Q: The target is a Zn-dependent hydrolase: MTSKSRYQVCERVYAVGGDDITGGGDCCIYLVDCNSELLLIDAGVGRNTGRMMDLIGSLGFNPVSISTLILTHAHIDHIGGAKEVRDRTGCVVIAHRMDLDPIENGGSVTGSDLYGVRYDPVKVDRVIEGRSETFRCGDLDLLCIHTPGHTPGSISILIEVEGEKVLFGQDIHGPFFPELGSDLSLWRSSMHRLLELEADILCEGHFGVYYGKEEVRRYIEGYLTYYS

The starting binder is a nanobody, numbered sequentially along its chain: QVQLVETGGGLVQPGGSLRLSCTASGFPFHNSEMNWVRQAPGKGLEWLSSISGLGSYTTYADSVKGRFTISRDNAKNTLYLQMNSLQPDDTAVYFCARSLGLFRFLYFDYWGQGTQVTVSS

A model of the two together, with the target as the first chain:
């Protein structure tokens, strides 16, 4: 048994960004150790990238080893730092087709105006077109699942580490605004798909980490009930 | 079942102080960004302050900055608002609320019943 830092979620998985970590405006940002390479899941609002990189270094990783950045959806608190991360690391940026235009070109659906921040667009190197796609980061398979509803191009990521299924669900809690492209009916379908995964750990985009298959199920079912 | 219960309101003279409390149950309080919001008579909702789940980051509206202090005690599942230098236009019902997502300064999923603060001489 190893001692975990307060930033470690589980084997290979760390929370490296969020309100209590990097400061206001950032979603939860997750780092995955892919054995000599690193995966970053989302990039925050773009005001705290240096602080995030310093934390990654303090955990014993080299931040320039980030080879893959997955953008789960096109909201400013998730994509705002993506250009800076790419510029510093040379990483491959992955996102879904249905959120591609706002990620690459900006626009009101990012919510940047409501946050009062300027968005620097980033090019996407690998575009997910369908219901799912598997990518490789080092020795890990990253199953990216199209889970629309919060945004048209929302994705969830599933990895398996030491026999445990780790689901990065991000903003599956909502909220839903038609002017930002939300669709509650699609979201309900997406939540049922996520329940079928029976994940052991849920890494949420704003509300932290949930441990155990039953706790993850209760979390998702709780929001299905809340929005019913 | 989620519950947020505000206490500590009352009548106070201008320049006075009050401390509001909000006791939470039914959700993982320490994972949740919490807020104070008020509604003055005949007015809309006004967001006042936010605090991150572990309390390391706080934000204030310009109207209360320097006079109000948000804090939390996660061992007691309690959110606080220390209000100093109160003025008549601070008269309102004060609510605690949990942030919901991207526009967390605008949208809250769980609310208390509110506590009345009245500032008059």

A: All structures and binding outcomes here are computed predictions, not measurements.

Q: What does changing the binder's serine 56 to valine and phenylalanine 103 to leucine do to binding?

A: It weakens predicted binding. Ser56 in CDR2 hydrogen-bonds to target Asp20, which valine's side chain cannot do, while Phe103 in CDR3 rests against target Gly111, Leu114 and Phe177. The variant has no reliable modelled position, and neither substitution can be blamed alone.

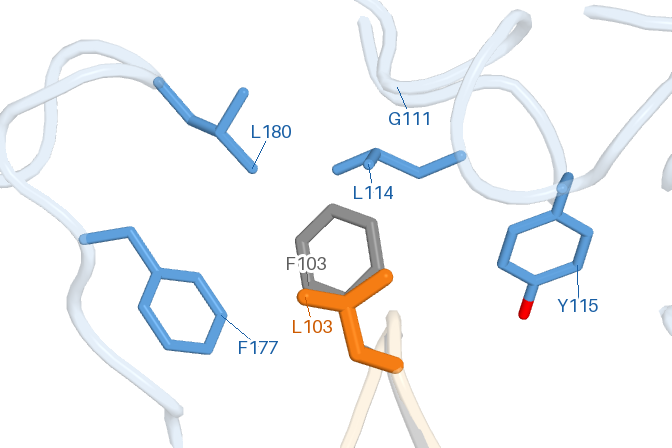
Phenylalanine 103 (gray) to leucine (orange), with target residues including Leu114 and Phe177 in blue. Throughout, dashed lines are the polar contacts of just the one model drawn; the discussion ignores those that don't recur across predictions.

Q: What's the likely effect of leucine 100 to proline?

A: Likely a gain, and this becomes the running best. Leu100 in CDR3 only grazes the target, whereas Pro100 sits against target Pro175 and makes a backbone hydrogen bond to His173. Proline's rigid ring may steady the loop.

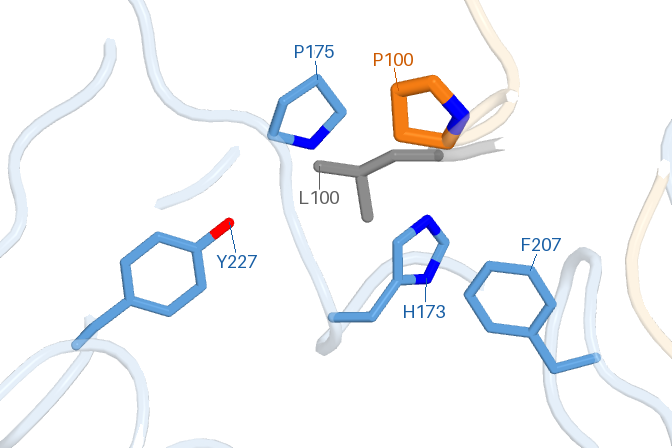
Leucine 100 to proline, near target His173 and Pro175.

Q: Is the binder worse than the running best after proline 28 to leucine?

A: No, predicted binding is about the same, so Pro28 stays. Either side chain at this CDR1 position touches target Tyr210, suggesting some tolerance.

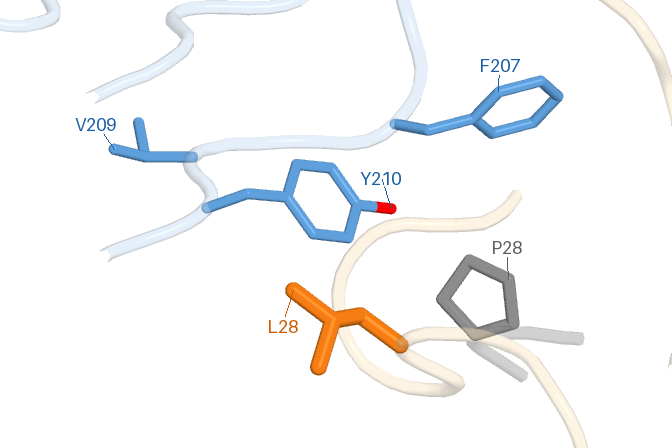
Proline 28 to leucine, near target Tyr210.

Q: Is asparagine 31 to phenylalanine with serine 56 to tyrosine a gain, a loss or neutral?

A: A large predicted loss, with no dependable placement. Asn31 in CDR1 hydrogen-bonds to the backbone of target Phe207, and Ser56 to target Asp20. Bulky rings may disrupt either contact, but their effects cannot be separated.

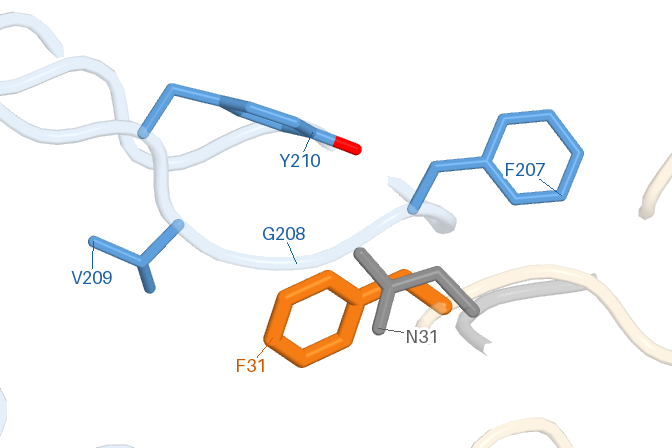
Asparagine 31 to phenylalanine, near target Phe207 and Tyr210.

Q: Relative to the running best, would glutamate 33 to aspartate be predicted to raise or lower binding?

A: Lower it sharply, most likely. Glu33 in CDR1 lies near the similarly charged target Asp19. Aspartate keeps that charge on a shorter side chain. Its placement is uncertain, and the contacts don't explain the loss.

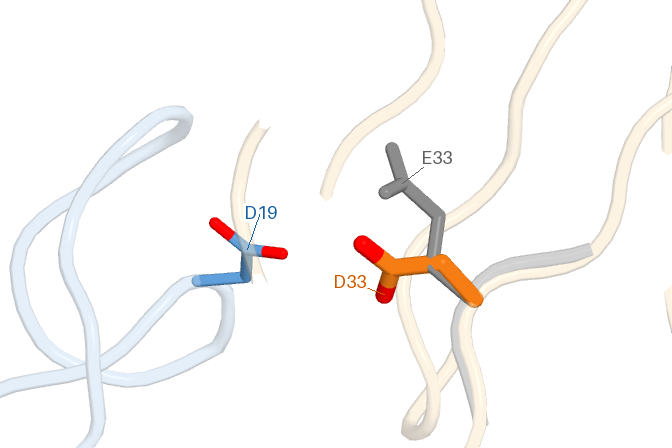
Glutamate 33 to aspartate, overlaid on the earlier pose, near target Asp19.

Q: What does arginine 98 to tyrosine do to binding?

A: It greatly weakens predicted binding, leaving the complex poorly defined. Arg98 in CDR3 lies against target Phe207 and hydrogen-bonds to Tyr223. A rigid ring probably cannot match arginine's flexible reach.

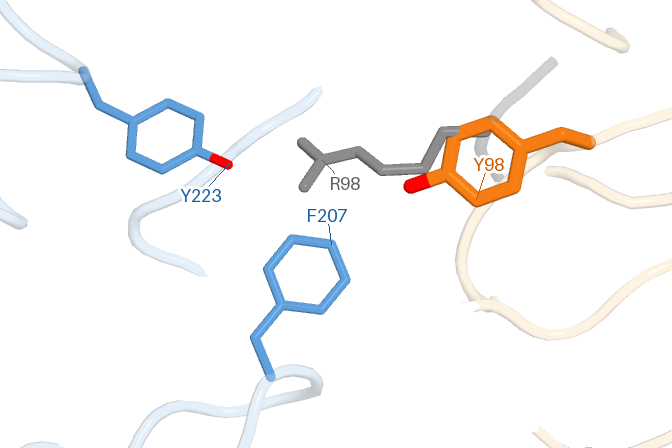
Arginine 98 to tyrosine, near target Phe207 and Tyr223.

Q: What's the likely effect of leucine 102 to lysine?

A: Likely a large loss, with no trustworthy contacts to inspect. Leu102 in CDR3 touches target His75, and lysine may bring a charge that is costly to bury there.

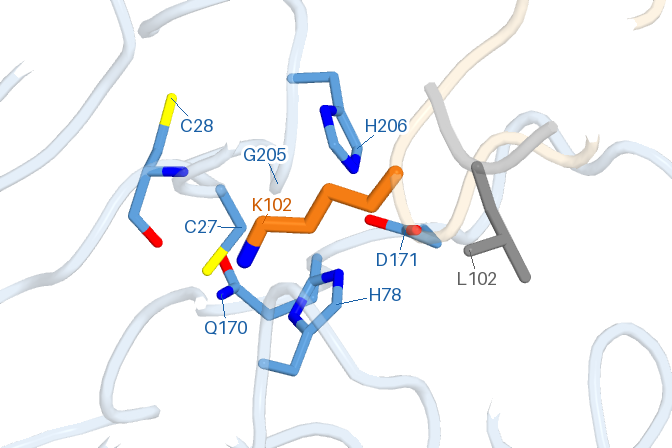
Leucine 102 to lysine, overlaid on the earlier pose, near target His78, Asp171 and His206.

Q: Is the binder worse than the running best after serine 52 to tyrosine?

A: Yes, it is predicted to bind far worse, with no clear docking position. Ser52 in CDR2 nestles against target Asp19 and hydrogen-bonds to Asp20. Tyrosine is probably too large for that space.

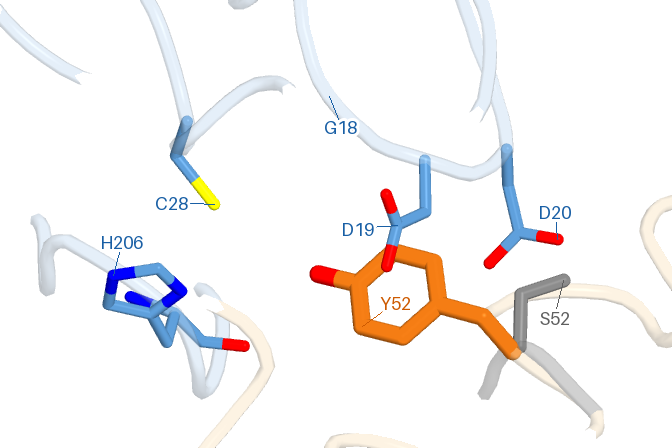
Serine 52 to tyrosine, overlaid on the earlier pose, near target Asp19 and Asp20.

Q: Label leucine 102 to phenylalanine with phenylalanine 103 to leucine as gain, loss or neutral.

A: A large predicted gain, and both join Pro100 in the running best. Where Leu102 meets only target His75, Phe102 also reaches Thr110, Gly111, Tyr115, Pro175, Phe177 and Leu180. Leu103 retains contact with target Leu114 and Phe177, and the binder's backbone at 101 and 103 now hydrogen-bonds to target Tyr115. Moving the ring may fill this largely nonpolar pocket better, though the credit belongs to the pair.

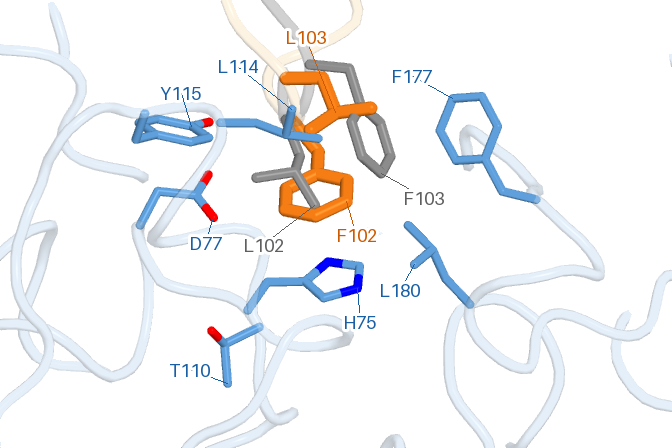
Leucine 102 to phenylalanine and phenylalanine 103 to leucine, near target His75, Tyr115 and Phe177.

Q: Would glycine 53 to serine be expected to raise or lower binding?

A: Raise it, most likely, and it is carried forward. Gly53 in CDR2 makes a backbone hydrogen bond to target Asp20. Ser53 instead bonds to target Asp19 through both backbone and side chain, and its hydroxyl plausibly suits this acidic loop.

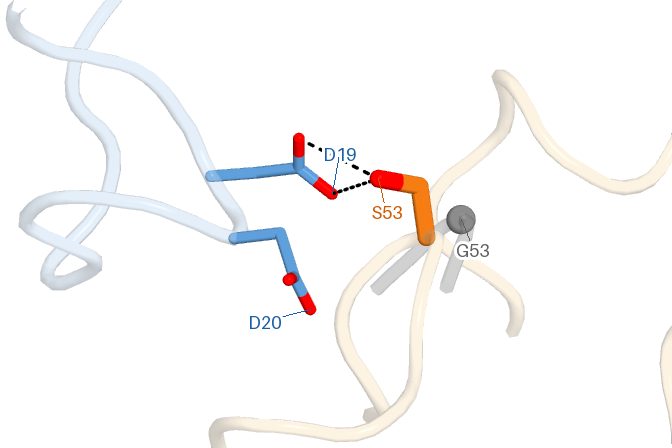
Glycine 53 to serine, near target Asp19 and Asp20.

Q: What does glycine 101 to glutamine do to binding?

A: It weakens predicted binding severely, and the binder's position becomes uncertain. Gly101 in CDR3 hydrogen-bonds through its backbone to target Tyr115, an arrangement that may need glycine's small size or flexibility.

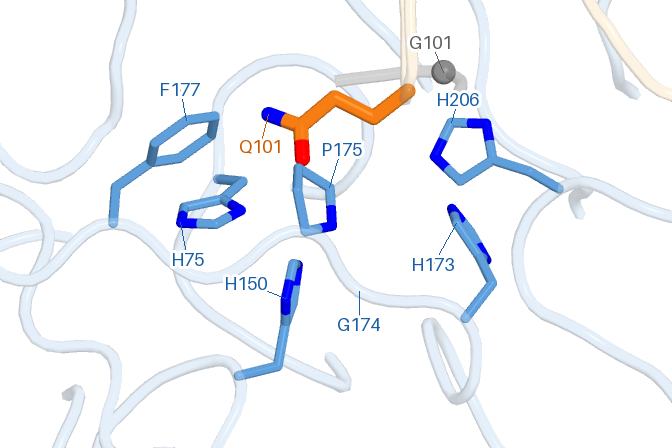
Glycine 101 to glutamine, near target His75, His173 and Phe177.

Q: What's the likely effect of phenylalanine 102 to tyrosine with leucine 103 to phenylalanine?

A: Likely a large loss. Tyr102 trades contacts with target Thr110 and Gly111 for Pro175 and Phe177. Phe103 reaches target Leu180 but loses the backbone bond to Tyr115. The added hydroxyl, the larger neighbour or both may shift the loop.

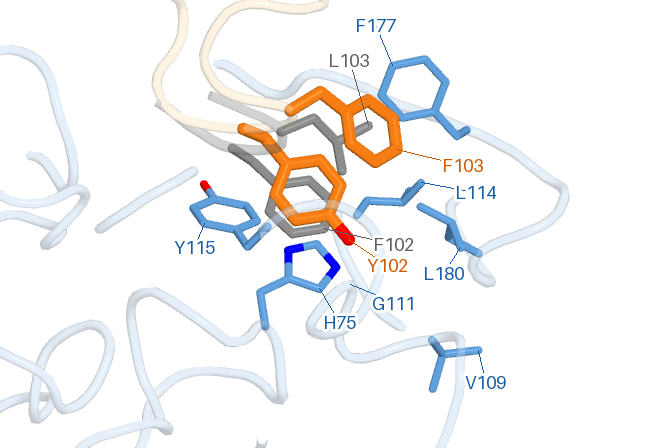
Phenylalanine 102 to tyrosine and leucine 103 to phenylalanine, near target Gly111, Tyr115 and Phe177.

Q: Is the binder worse than the running best after serine 32 to tyrosine?

A: Yes, far worse in the prediction. Ser32 in CDR1 only brushes target Phe207. Tyr32 presses against it, but binder Arg98 loses its contacts with target Phe207 and Tyr223, and Pro100 its bond to target His173. The ring seems to displace more useful interactions.

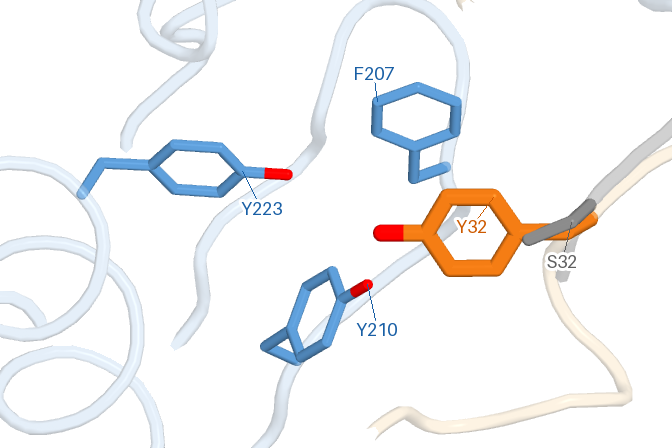
Serine 32 to tyrosine, near target Phe207 and Tyr223.

Q: Is arginine 98 to asparagine a gain, a loss or neutral?

A: A large predicted loss, without a reliable structure. Asparagine can hydrogen-bond, but is probably too short to lie along target Phe207 and reach Tyr223. With tyrosine also faring badly, arginine's length and charge may both matter.

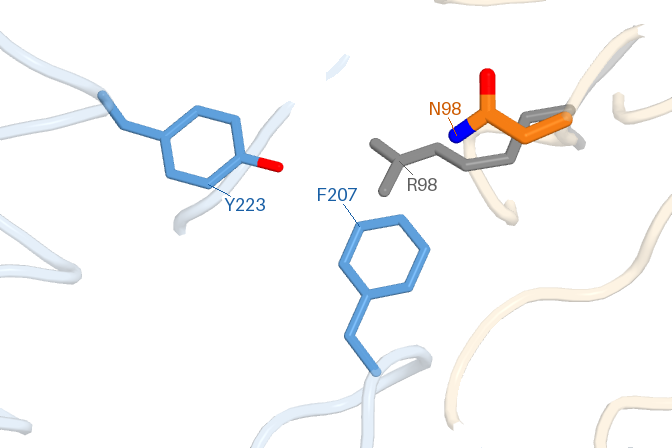
Arginine 98 to asparagine, near target Phe207 and Tyr223.

Q: Relative to the running best, would serine 53 to leucine be predicted to raise or lower binding?

A: Lower it, most likely. Leu53 touches target Asp19 and makes a backbone bond to Asp20, but serine's hydrogen bonds to Asp19 are gone. A nonpolar side chain seems a poorer partner for that carboxylate.

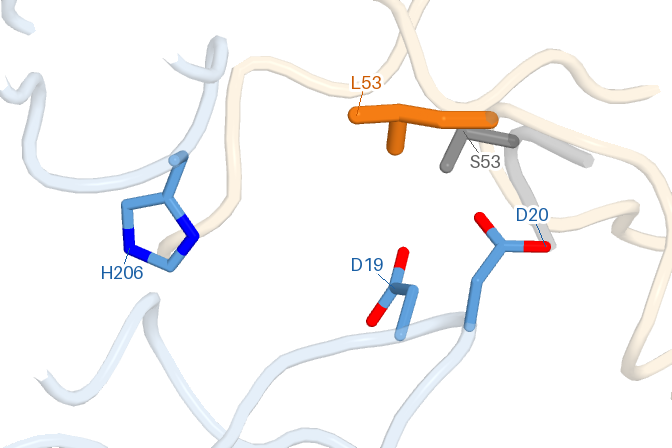
Serine 53 to leucine, near target Asp19 and Asp20.

Q: What does aspartate 109 to leucine do to binding?

A: It weakens predicted binding. Asp109 in CDR3 skims target Tyr226, while Leu109 settles against target Phe207. These contacts don't account for the loss.

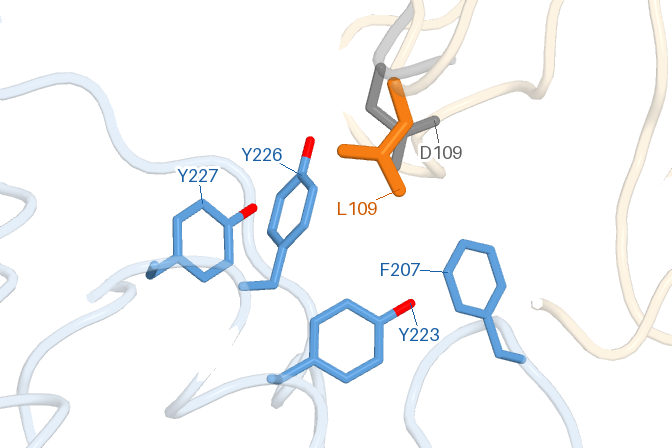
Aspartate 109 to leucine, near target Phe207 and Tyr226.

Q: Which variant is best overall?

A: The one combining glycine 53 to serine, leucine 100 to proline, leucine 102 to phenylalanine and phenylalanine 103 to leucine. It is predicted to bind far better than the start, with a confidently modelled interface.

Its sequence is: QVQLVETGGGLVQPGGSLRLSCTASGFPFHNSEMNWVRQAPGKGLEWLSSISSLGSYTTYADSVKGRFTISRDNAKNTLYLQMNSLQPDDTAVYFCARSPGFLRFLYFDYWGQGTQVTVSS

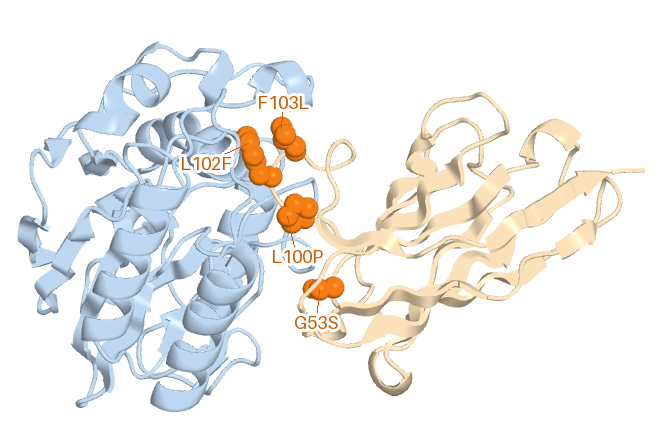
The final complex, with the target pale blue, the binder pale orange and the substituted side chains as orange spheres.

Q: What does this target want from a binder?

A: The predictions favor a CDR3 with proline at 100, glycine at 101, and phenylalanine at 102 paired with leucine at 103. These supply nonpolar contacts around target His75, Leu114, Pro175 and Phe177, and backbone bonds to Tyr115 and His173. Against target Asp19 and Asp20, they favor small hydrogen-bond donors: serine at binder positions 52 and 53, and probably 56. Near target Phe207, they favor keeping binder Arg98, a small residue at 32 and possibly Asn31.

They argue against bulk at binder positions 32, 52 and 101, leucine at 53 or 109, lysine at 102, and shortening Glu33.